The target was a DUF1844 domain-containing protein from a Marinimicrobia bacterium. Its site combined a helical surface with an adjoining loop, and the starting binder, an 86-residue minibinder, met it through helices 1 and 3. All complexes were modelled, and the binding outcomes drawn from them are predictions, not measurements.

Target sequence: MTLQSGLTEDQLFDQLISSIVHTAWLALGRMKHPHTGKVETNLKQAAITIDMLDMLYKRLDRSLKPEEDAYLSSLLGELKDTYEEEIRRQSSGNSSDAPEANA

Starting binder: NRVPKRLQKSFVESQFYHLERYLRTSLRSELSPEDIKKLREFLAEKKEKLFDIVLSNEPGISTEELLDIQNEIIDEFRELVRKLLA

This is the structural model for those sequences.
Amino acid sequence: MTLQSGLTEDQLFDQLISSIVHTAWLALGRMKHPHTGKVETNLKQAAITIDMLDMLYKRLDRSLKPEEDAYLSSLLGELKDTYEEEIRRQSSGNSSDAPEANA
Amino acid sequence: NRVPKRLQKSFVESQFYHLERYLRTSLRSELSPEDIKKLREFLAEKKEKLFDIVLSNEPGISTEELLDIQNEIIDEFRELVRKLLA
């Protein structure tokens, strides 16, 4: 029995990972914030959040069940790909032309 | 590769946990108990339907499809809140 939830250890693991992933998708601008209804991209927060998940994945290593290893690997891949896509999009949309090339 | 059904189900639970928390913490004092009940029933219905979608697909739906559905639910939830607060 847990202190407040009655959740199994597997359910607790899934909730921890899902919470981190939820934060990452919000920061990547792929989910709306429920309290504002807005997409609010924050790539510094996205990078930190994805790095936290990556660190957790690496530290858990052999402690992960095979299915957990597979899904974390897949999630990290998707999150990193999306981060790089968003970096490219912001570079195209937010960059001026060449940065003061005359200088 | 797609995230397994177990983990998509947990991700859905995480979204609805945050919506229920928003309802309980921010909206409870602004709405009647009757309106709070309507919002809880809305969330329960949408959660059940999204679980059905996730569970009916192997290994689950794509991440993009899941996110699109979740964003649509947020839009609908926000619209219902707006109408109840009006």
């Amino acid at each position: 029995m847990t202190l407040q939830s009655g959740l199994t250890e597997d359910q607790l693991f899934d909730q921890l990972i899902s919470s981190i992933v939820h934060t990452a998708w919000l920061a990547l601008g792929r989910m709306k914030h429920p309290h504002t209804g807005k997409v609010e991209t924050n790539l510094k927060q996205a990078a930190i959040t994805i790095d936290m998940l990556d660190m957790l994945y690496k530290r858990l290593d052999r402690s992960l069940k095979p299915e957990e290893d597979a899904y974390l690997s897949s999630l990290l891949g998707e999150l990193k790909d999306t981060y790089e896509e968003e970096i490219r999009r912001q570079s195209s949309g937010n960059s001026s032309d060449a940065p003061e090339a005359n200088a | 590769n797609r995230v397994p059904k177990r983990l998509q189900k947990s991700f859905v639970e995480s979204q609805f946990y945050h919506l229920e928390r928003y309802l309980r913490t921010s909206l409870r004092s602004e709405l009647s108990p009757e309106d709070i009940k309507k919002l809880r029933e809305f969330l329960a219905e949408k959660k059940e339907k999204l679980f059905d979608i996730v569970l009916s697909n192997e290994p689950g739906i794509s991440t993009e499809e899941l996110l699109d559905i979740q964003n649509e639910i947020i839009d609908e939830f926000r619209e219902l809140v707006r109408k109840l607060l009006a």

Each mutant was made from, and compared with, the best design so far, called the template. Substitutions always refer to the binder.

## Mutant 1: R6Q+L7R

In helix 1, Arg6 formed salt bridges with target Asp14 and Glu68, while Leu7 lay against target Asp14 and Tyr71. The mutant scored below the template. Gln6 made no lasting contact, and although Arg7 paired with Asp14, this apparently did not repay the loss of both original bridges.

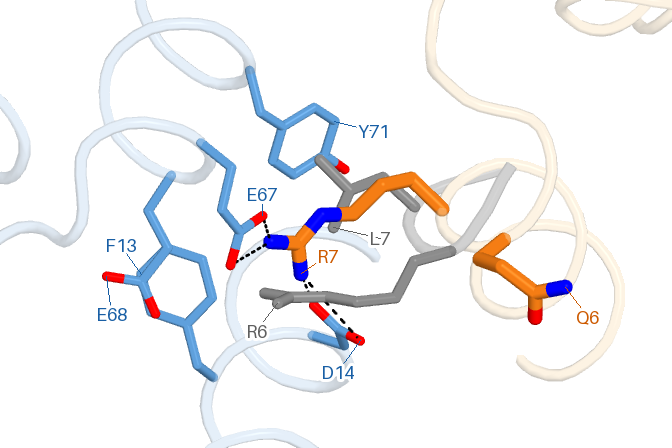
R6Q+L7R near target Asp14, Glu68 and Tyr71, with old side chains gray, new ones orange and target residues blue. Throughout, dashed lines are the polar contacts of just the one model drawn; the text counts only contacts that most of the models share.

## Mutant 2: L7D+F11Y

Leu7 was replaced along with Phe11, which nestled among target Val21, His22, Trp25 and Met31. The modelled interface deteriorated sharply, and no reliable placement was found. A carboxylate near target Asp14 or a hydroxyl in a largely nonpolar patch could each have been responsible.

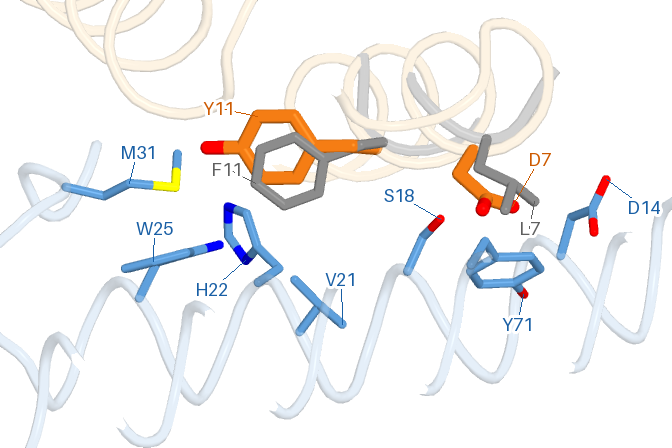
L7D+F11Y, overlaid on the template's pose, near target Asp14, Val21, Trp25 and Tyr71.

## Mutant 3: L7R+R78E

Here the Leu7 substitution accompanied one at Arg78 in helix 3, which hydrogen-bonded to the backbone of target Pro34 and His35. The mutant scored far below the template. Arg7 again paired with target Asp14, while binder Arg6 lost its bridge to target Glu68. Glu78 kept only a contact with target Thr36, probably because a carboxylate cannot donate hydrogen bonds to backbone carbonyls.

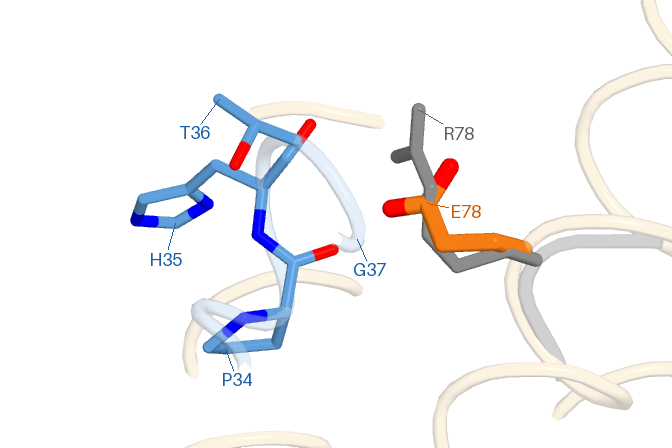
R78E beside target Pro34, His35, Thr36 and Gly37.

## Mutant 4: L7Q

Leu7, the neighbour of target Asp14 and Tyr71, was changed alone. The modelled interaction got weaker. Gln7 still touched Tyr71 and hydrogen-bonded to Asp14, suggesting that nonpolar packing was worth more here than an added polar bond.

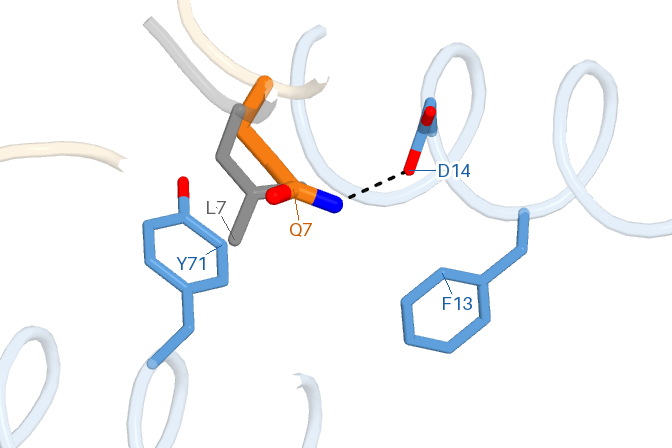
L7Q near target Phe13, Asp14 and Tyr71.

## Mutant 5: R6Y+N71W

Aromatic residues replaced the salt-bridging Arg6 and also Asn71, which hydrogen-bonded from helix 3 to the backbone of target Arg30 and Lys32. The mutant fell far below the template and could not be positioned with confidence. Lost charge pairing and crowding of the loop were both plausible causes.

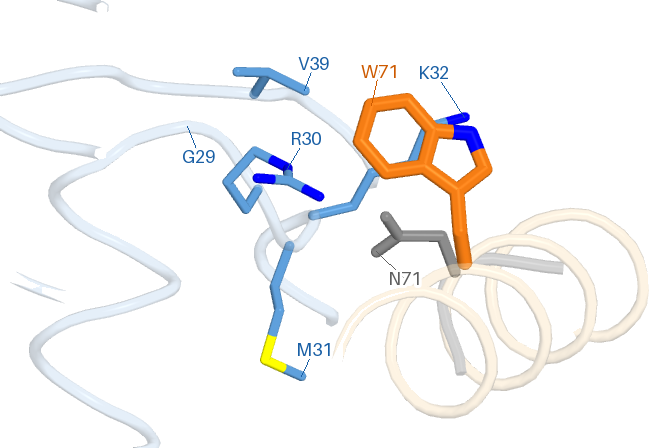
N71W near target Arg30, Met31 and Lys32.

## Mutant 6: Y22D+R78D

Tyr22 in helix 1 rested on target His35, and Arg78 held the backbone of the same loop. With both replaced, the modelled interface deteriorated greatly. Asp22 hydrogen-bonded to His35, but Asp78 only grazed target Thr36 and Gly37. As in mutant 3, the missing arginine hydrogen bonds were a likely cost, though neither mutant isolated it.

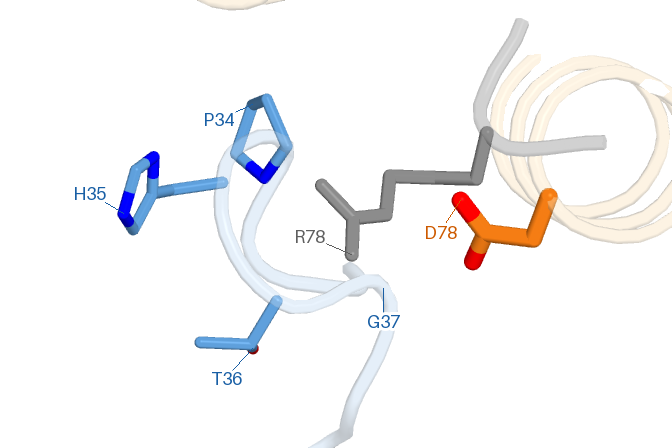
R78D beside target Pro34, His35, Thr36 and Gly37.

## Mutant 7: N71Y

Asn71, which lay against target Met31 and Lys32 and bonded to the loop backbone, was now substituted alone. The modelled interaction became much weaker, with no dependable binding arrangement. A bulky ring presumably could not reproduce the close hydrogen bonding of the small amide.

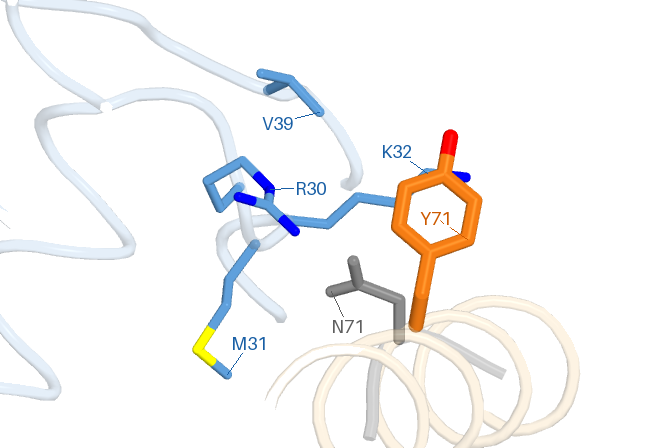
N71Y near target Arg30, Met31 and Lys32.

## Mutant 8: T63G

Thr63 in helix 3 touched target Trp25 and hydrogen-bonded to target Glu78. Its removal left the mutant scoring below the template. Gly63 scarcely reached Glu78, so the loss of both packing and the hydroxyl was the likely reason; glycine may also have loosened the helix.

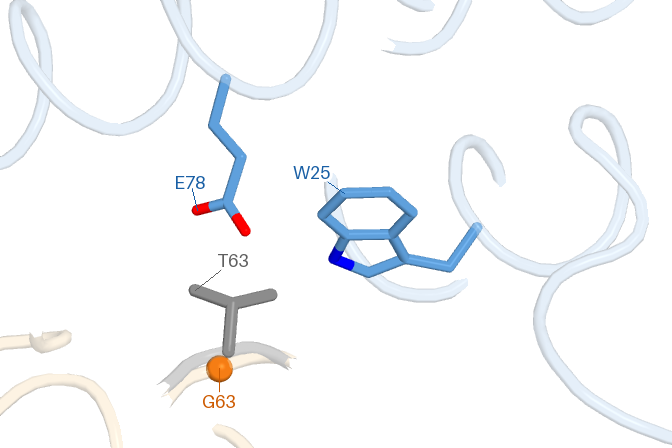
T63G near target Trp25 and Glu78.

## Mutant 9: R2H+P4Q

At the start of helix 1, Arg2 only brushed target Ser74, and Pro4 lay on target Tyr71. The modelled interface improved, and this mutant became the template. His2 grazed target Glu67, and Gln4 kept the Tyr71 contact. Binder Val3 now reached target Glu67 and Glu68, and Leu7 reached target Ile17. The helix end may have settled more closely, though neither substitution could be credited alone.

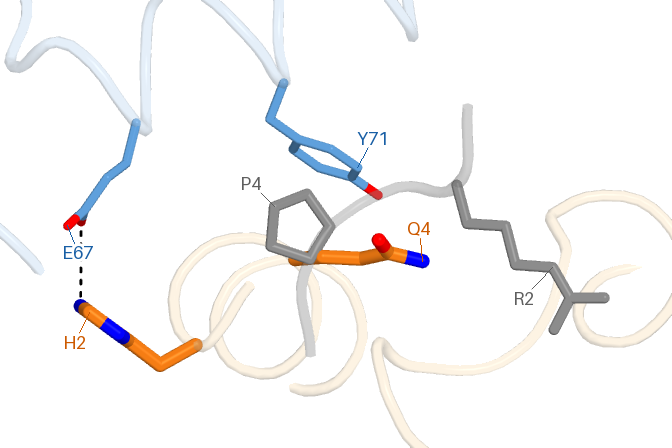
R2H+P4Q near target Glu67 and Tyr71.

## Mutant 10: N71Q+D75A

The loop-binding Asn71 was lengthened, and Asp75, which formed a salt bridge with target Lys32, was truncated. The mutant scored far below the template and yielded no trustworthy pose. Glutamine kept the amide but may have misplaced it, although losing the salt bridge could also explain the result.

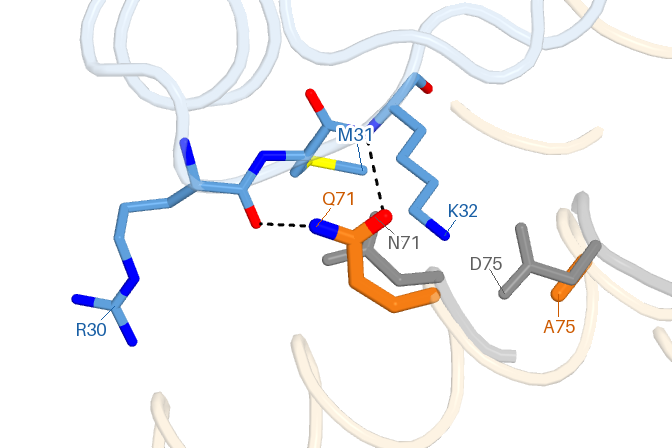
N71Q+D75A near target Arg30, Met31 and Lys32.

## Mutant 11: V3A

Val3 contacted target Glu67, Glu68 and Tyr71. With alanine in its place, the modelled interaction got stronger, and the substitution was carried forward. Ala3 kept both glutamate contacts but gave up Tyr71. The contacts did not explain the gain; alanine's greater helix propensity may have contributed.

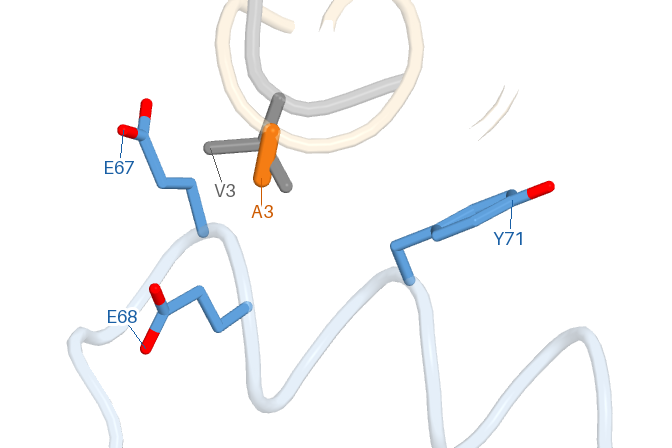
V3A near target Glu67, Glu68 and Tyr71.

## Mutant 12: S10A

Ser10 in helix 1 hydrogen-bonded to target Ser18 and the backbone of target Asp14. The mutant scored about level with the template and was not adopted. Ala10 lost those bonds but still lay against Asp14, implying that the hydroxyl added little overall.

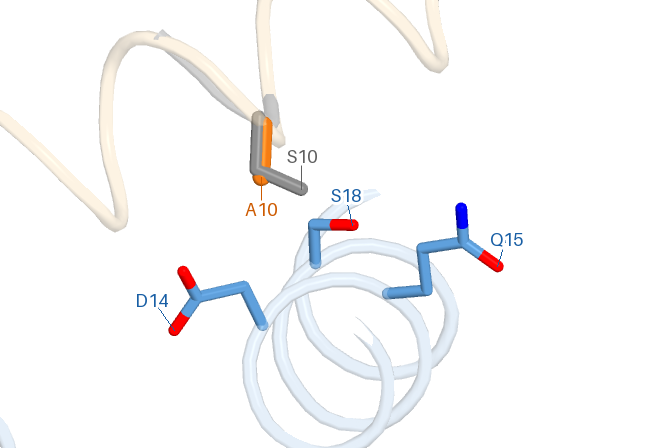
S10A near target Asp14, Gln15 and Ser18.

## Mutant 13: L7H+S14A

Leu7 now touched target Asp14, Ile17 and Tyr71, whereas binder Ser14 merely skimmed target Ser18 and His22. The modelled interface deteriorated. His7 retained only Tyr71, Ala14 made no stable contact, and binder Gln15 and His18 lost their packing against target His22. Poorer packing at position 7 was a likely cause, but S14A was not tested separately.

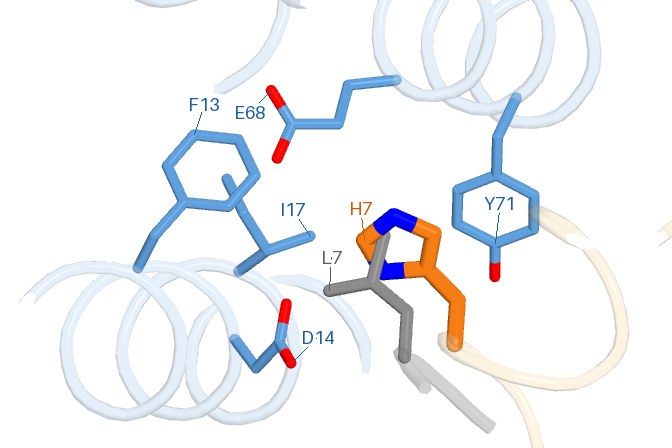
L7H near target Asp14, Ile17 and Tyr71.

## Mutant 14: L7Y

Tyrosine alone replaced Leu7 amid target Asp14, Ile17 and Tyr71. The mutant scored far below the template, and its placement was uncertain. The ring was probably too large for a space that seemed to suit a compact aliphatic side chain.

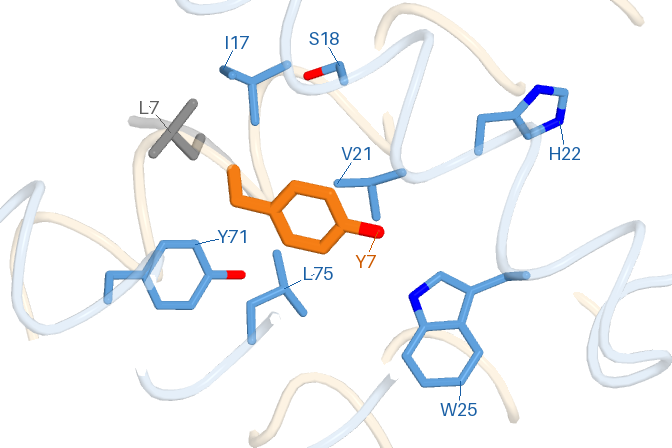
L7Y, overlaid on the template's pose, near target Ile17, Val21, Tyr71 and Leu75.

## Mutant 15: L19M

Leu19 in helix 1 leaned on target Pro34. The modelled interaction was essentially unchanged, and the template was kept. Met19 made the same contact, suggesting that either nonpolar side chain could cover the proline, although some contacts lapsed elsewhere.

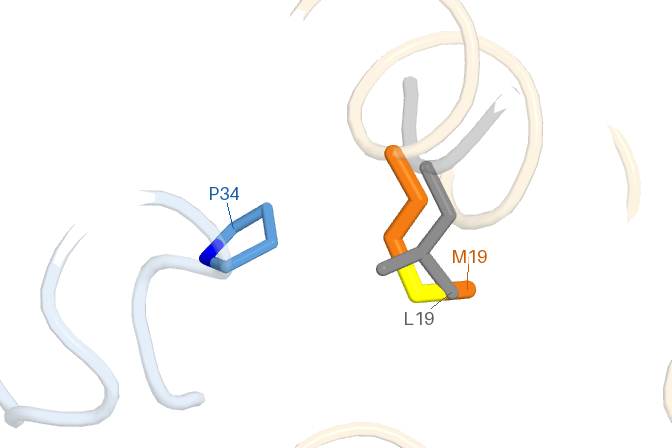
L19M beside target Pro34.

## Mutant 16: Q15A+I74V

Gln15 in helix 1 hydrogen-bonded to target His22 and touched target Met31, while Ile74 in helix 3 lay against target Lys32. The mutant scored above the template and replaced it. Ala15 made only slight contact, Val74 stayed on Lys32, and a backbone hydrogen bond to target Ser18 shifted from binder Phe11 to Ser10. Smaller side chains may have eased the fit, but the contacts offered no clear explanation, and the two effects were not separated.

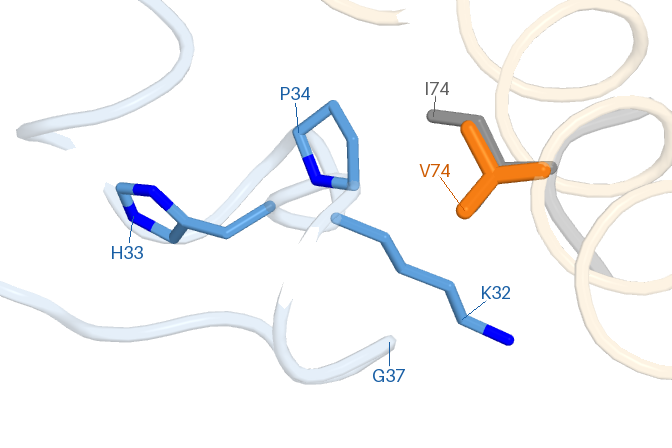
I74V near target Lys32, His33, Pro34 and Gly37.

## Mutant 17: Y22W+L67Y

Tyr22 covered target Pro34 and His35, and Leu67 in helix 3 met target Trp25 and Met31. Enlarging both made the modelled interaction much weaker. Trp22 kept only His35, and Tyr67 additionally reached target Arg30, while binder Phe11 lost contact with Trp25. The extra bulk may have disturbed the packing around that tryptophan.

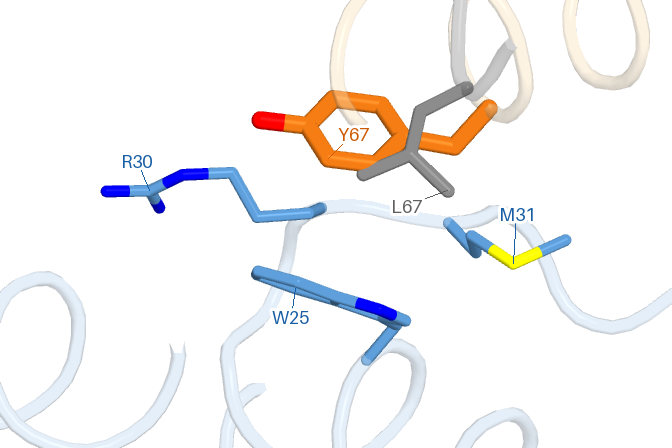
L67Y near target Trp25, Arg30 and Met31.

## Final design and target preferences

The best design was mutant 16, carrying R2H+V3A+P4Q+Q15A+I74V. It scored far above the starting binder, with a confidently predicted interface.

Final binder: NHAQKRLQKSFVESAFYHLERYLRTSLRSELSPEDIKKLREFLAEKKEKLFDIVLSNEPGISTEELLDIQNEIVDEFRELVRKLLA

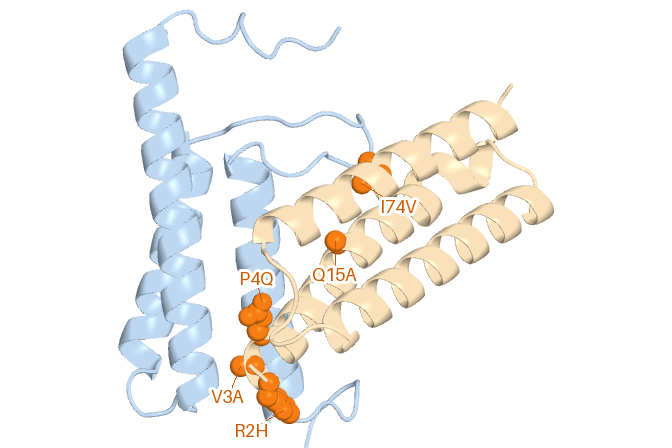
The final complex, with the target pale blue, the binder pale orange and side chains that differ from the start as orange spheres.

On the target's helical surface, the predictions favored a compact aliphatic residue at binder position 7, against target Ile17 and Tyr71; every charged, polar or aromatic replacement tried there belonged to a lower-scoring mutant. They also favored the small, hydroxyl-bearing Thr63 over glycine beside target Trp25 and Glu78. Paired substitutions supported, less directly, a positive Arg6 facing target Asp14 and Glu68, and nonpolar Phe11 and Leu67 against target Trp25 and Met31.

At the loop, the predictions favored the short amide of Asn71 for bonding to the target backbone. Again from paired substitutions, they pointed to Arg78 as a long hydrogen-bond donor, Asp75 opposite target Lys32, and Tyr22 over target Pro34 and His35. Binder positions 10 and 19 tolerated conservative changes, and the gains came from the start of helix 1 and from trimming side chains whose contacts seemed dispensable. The models argued against added aromatic bulk at close-packed positions, acidic residues at position 78, and trading nonpolar packing at position 7 for a polar bond.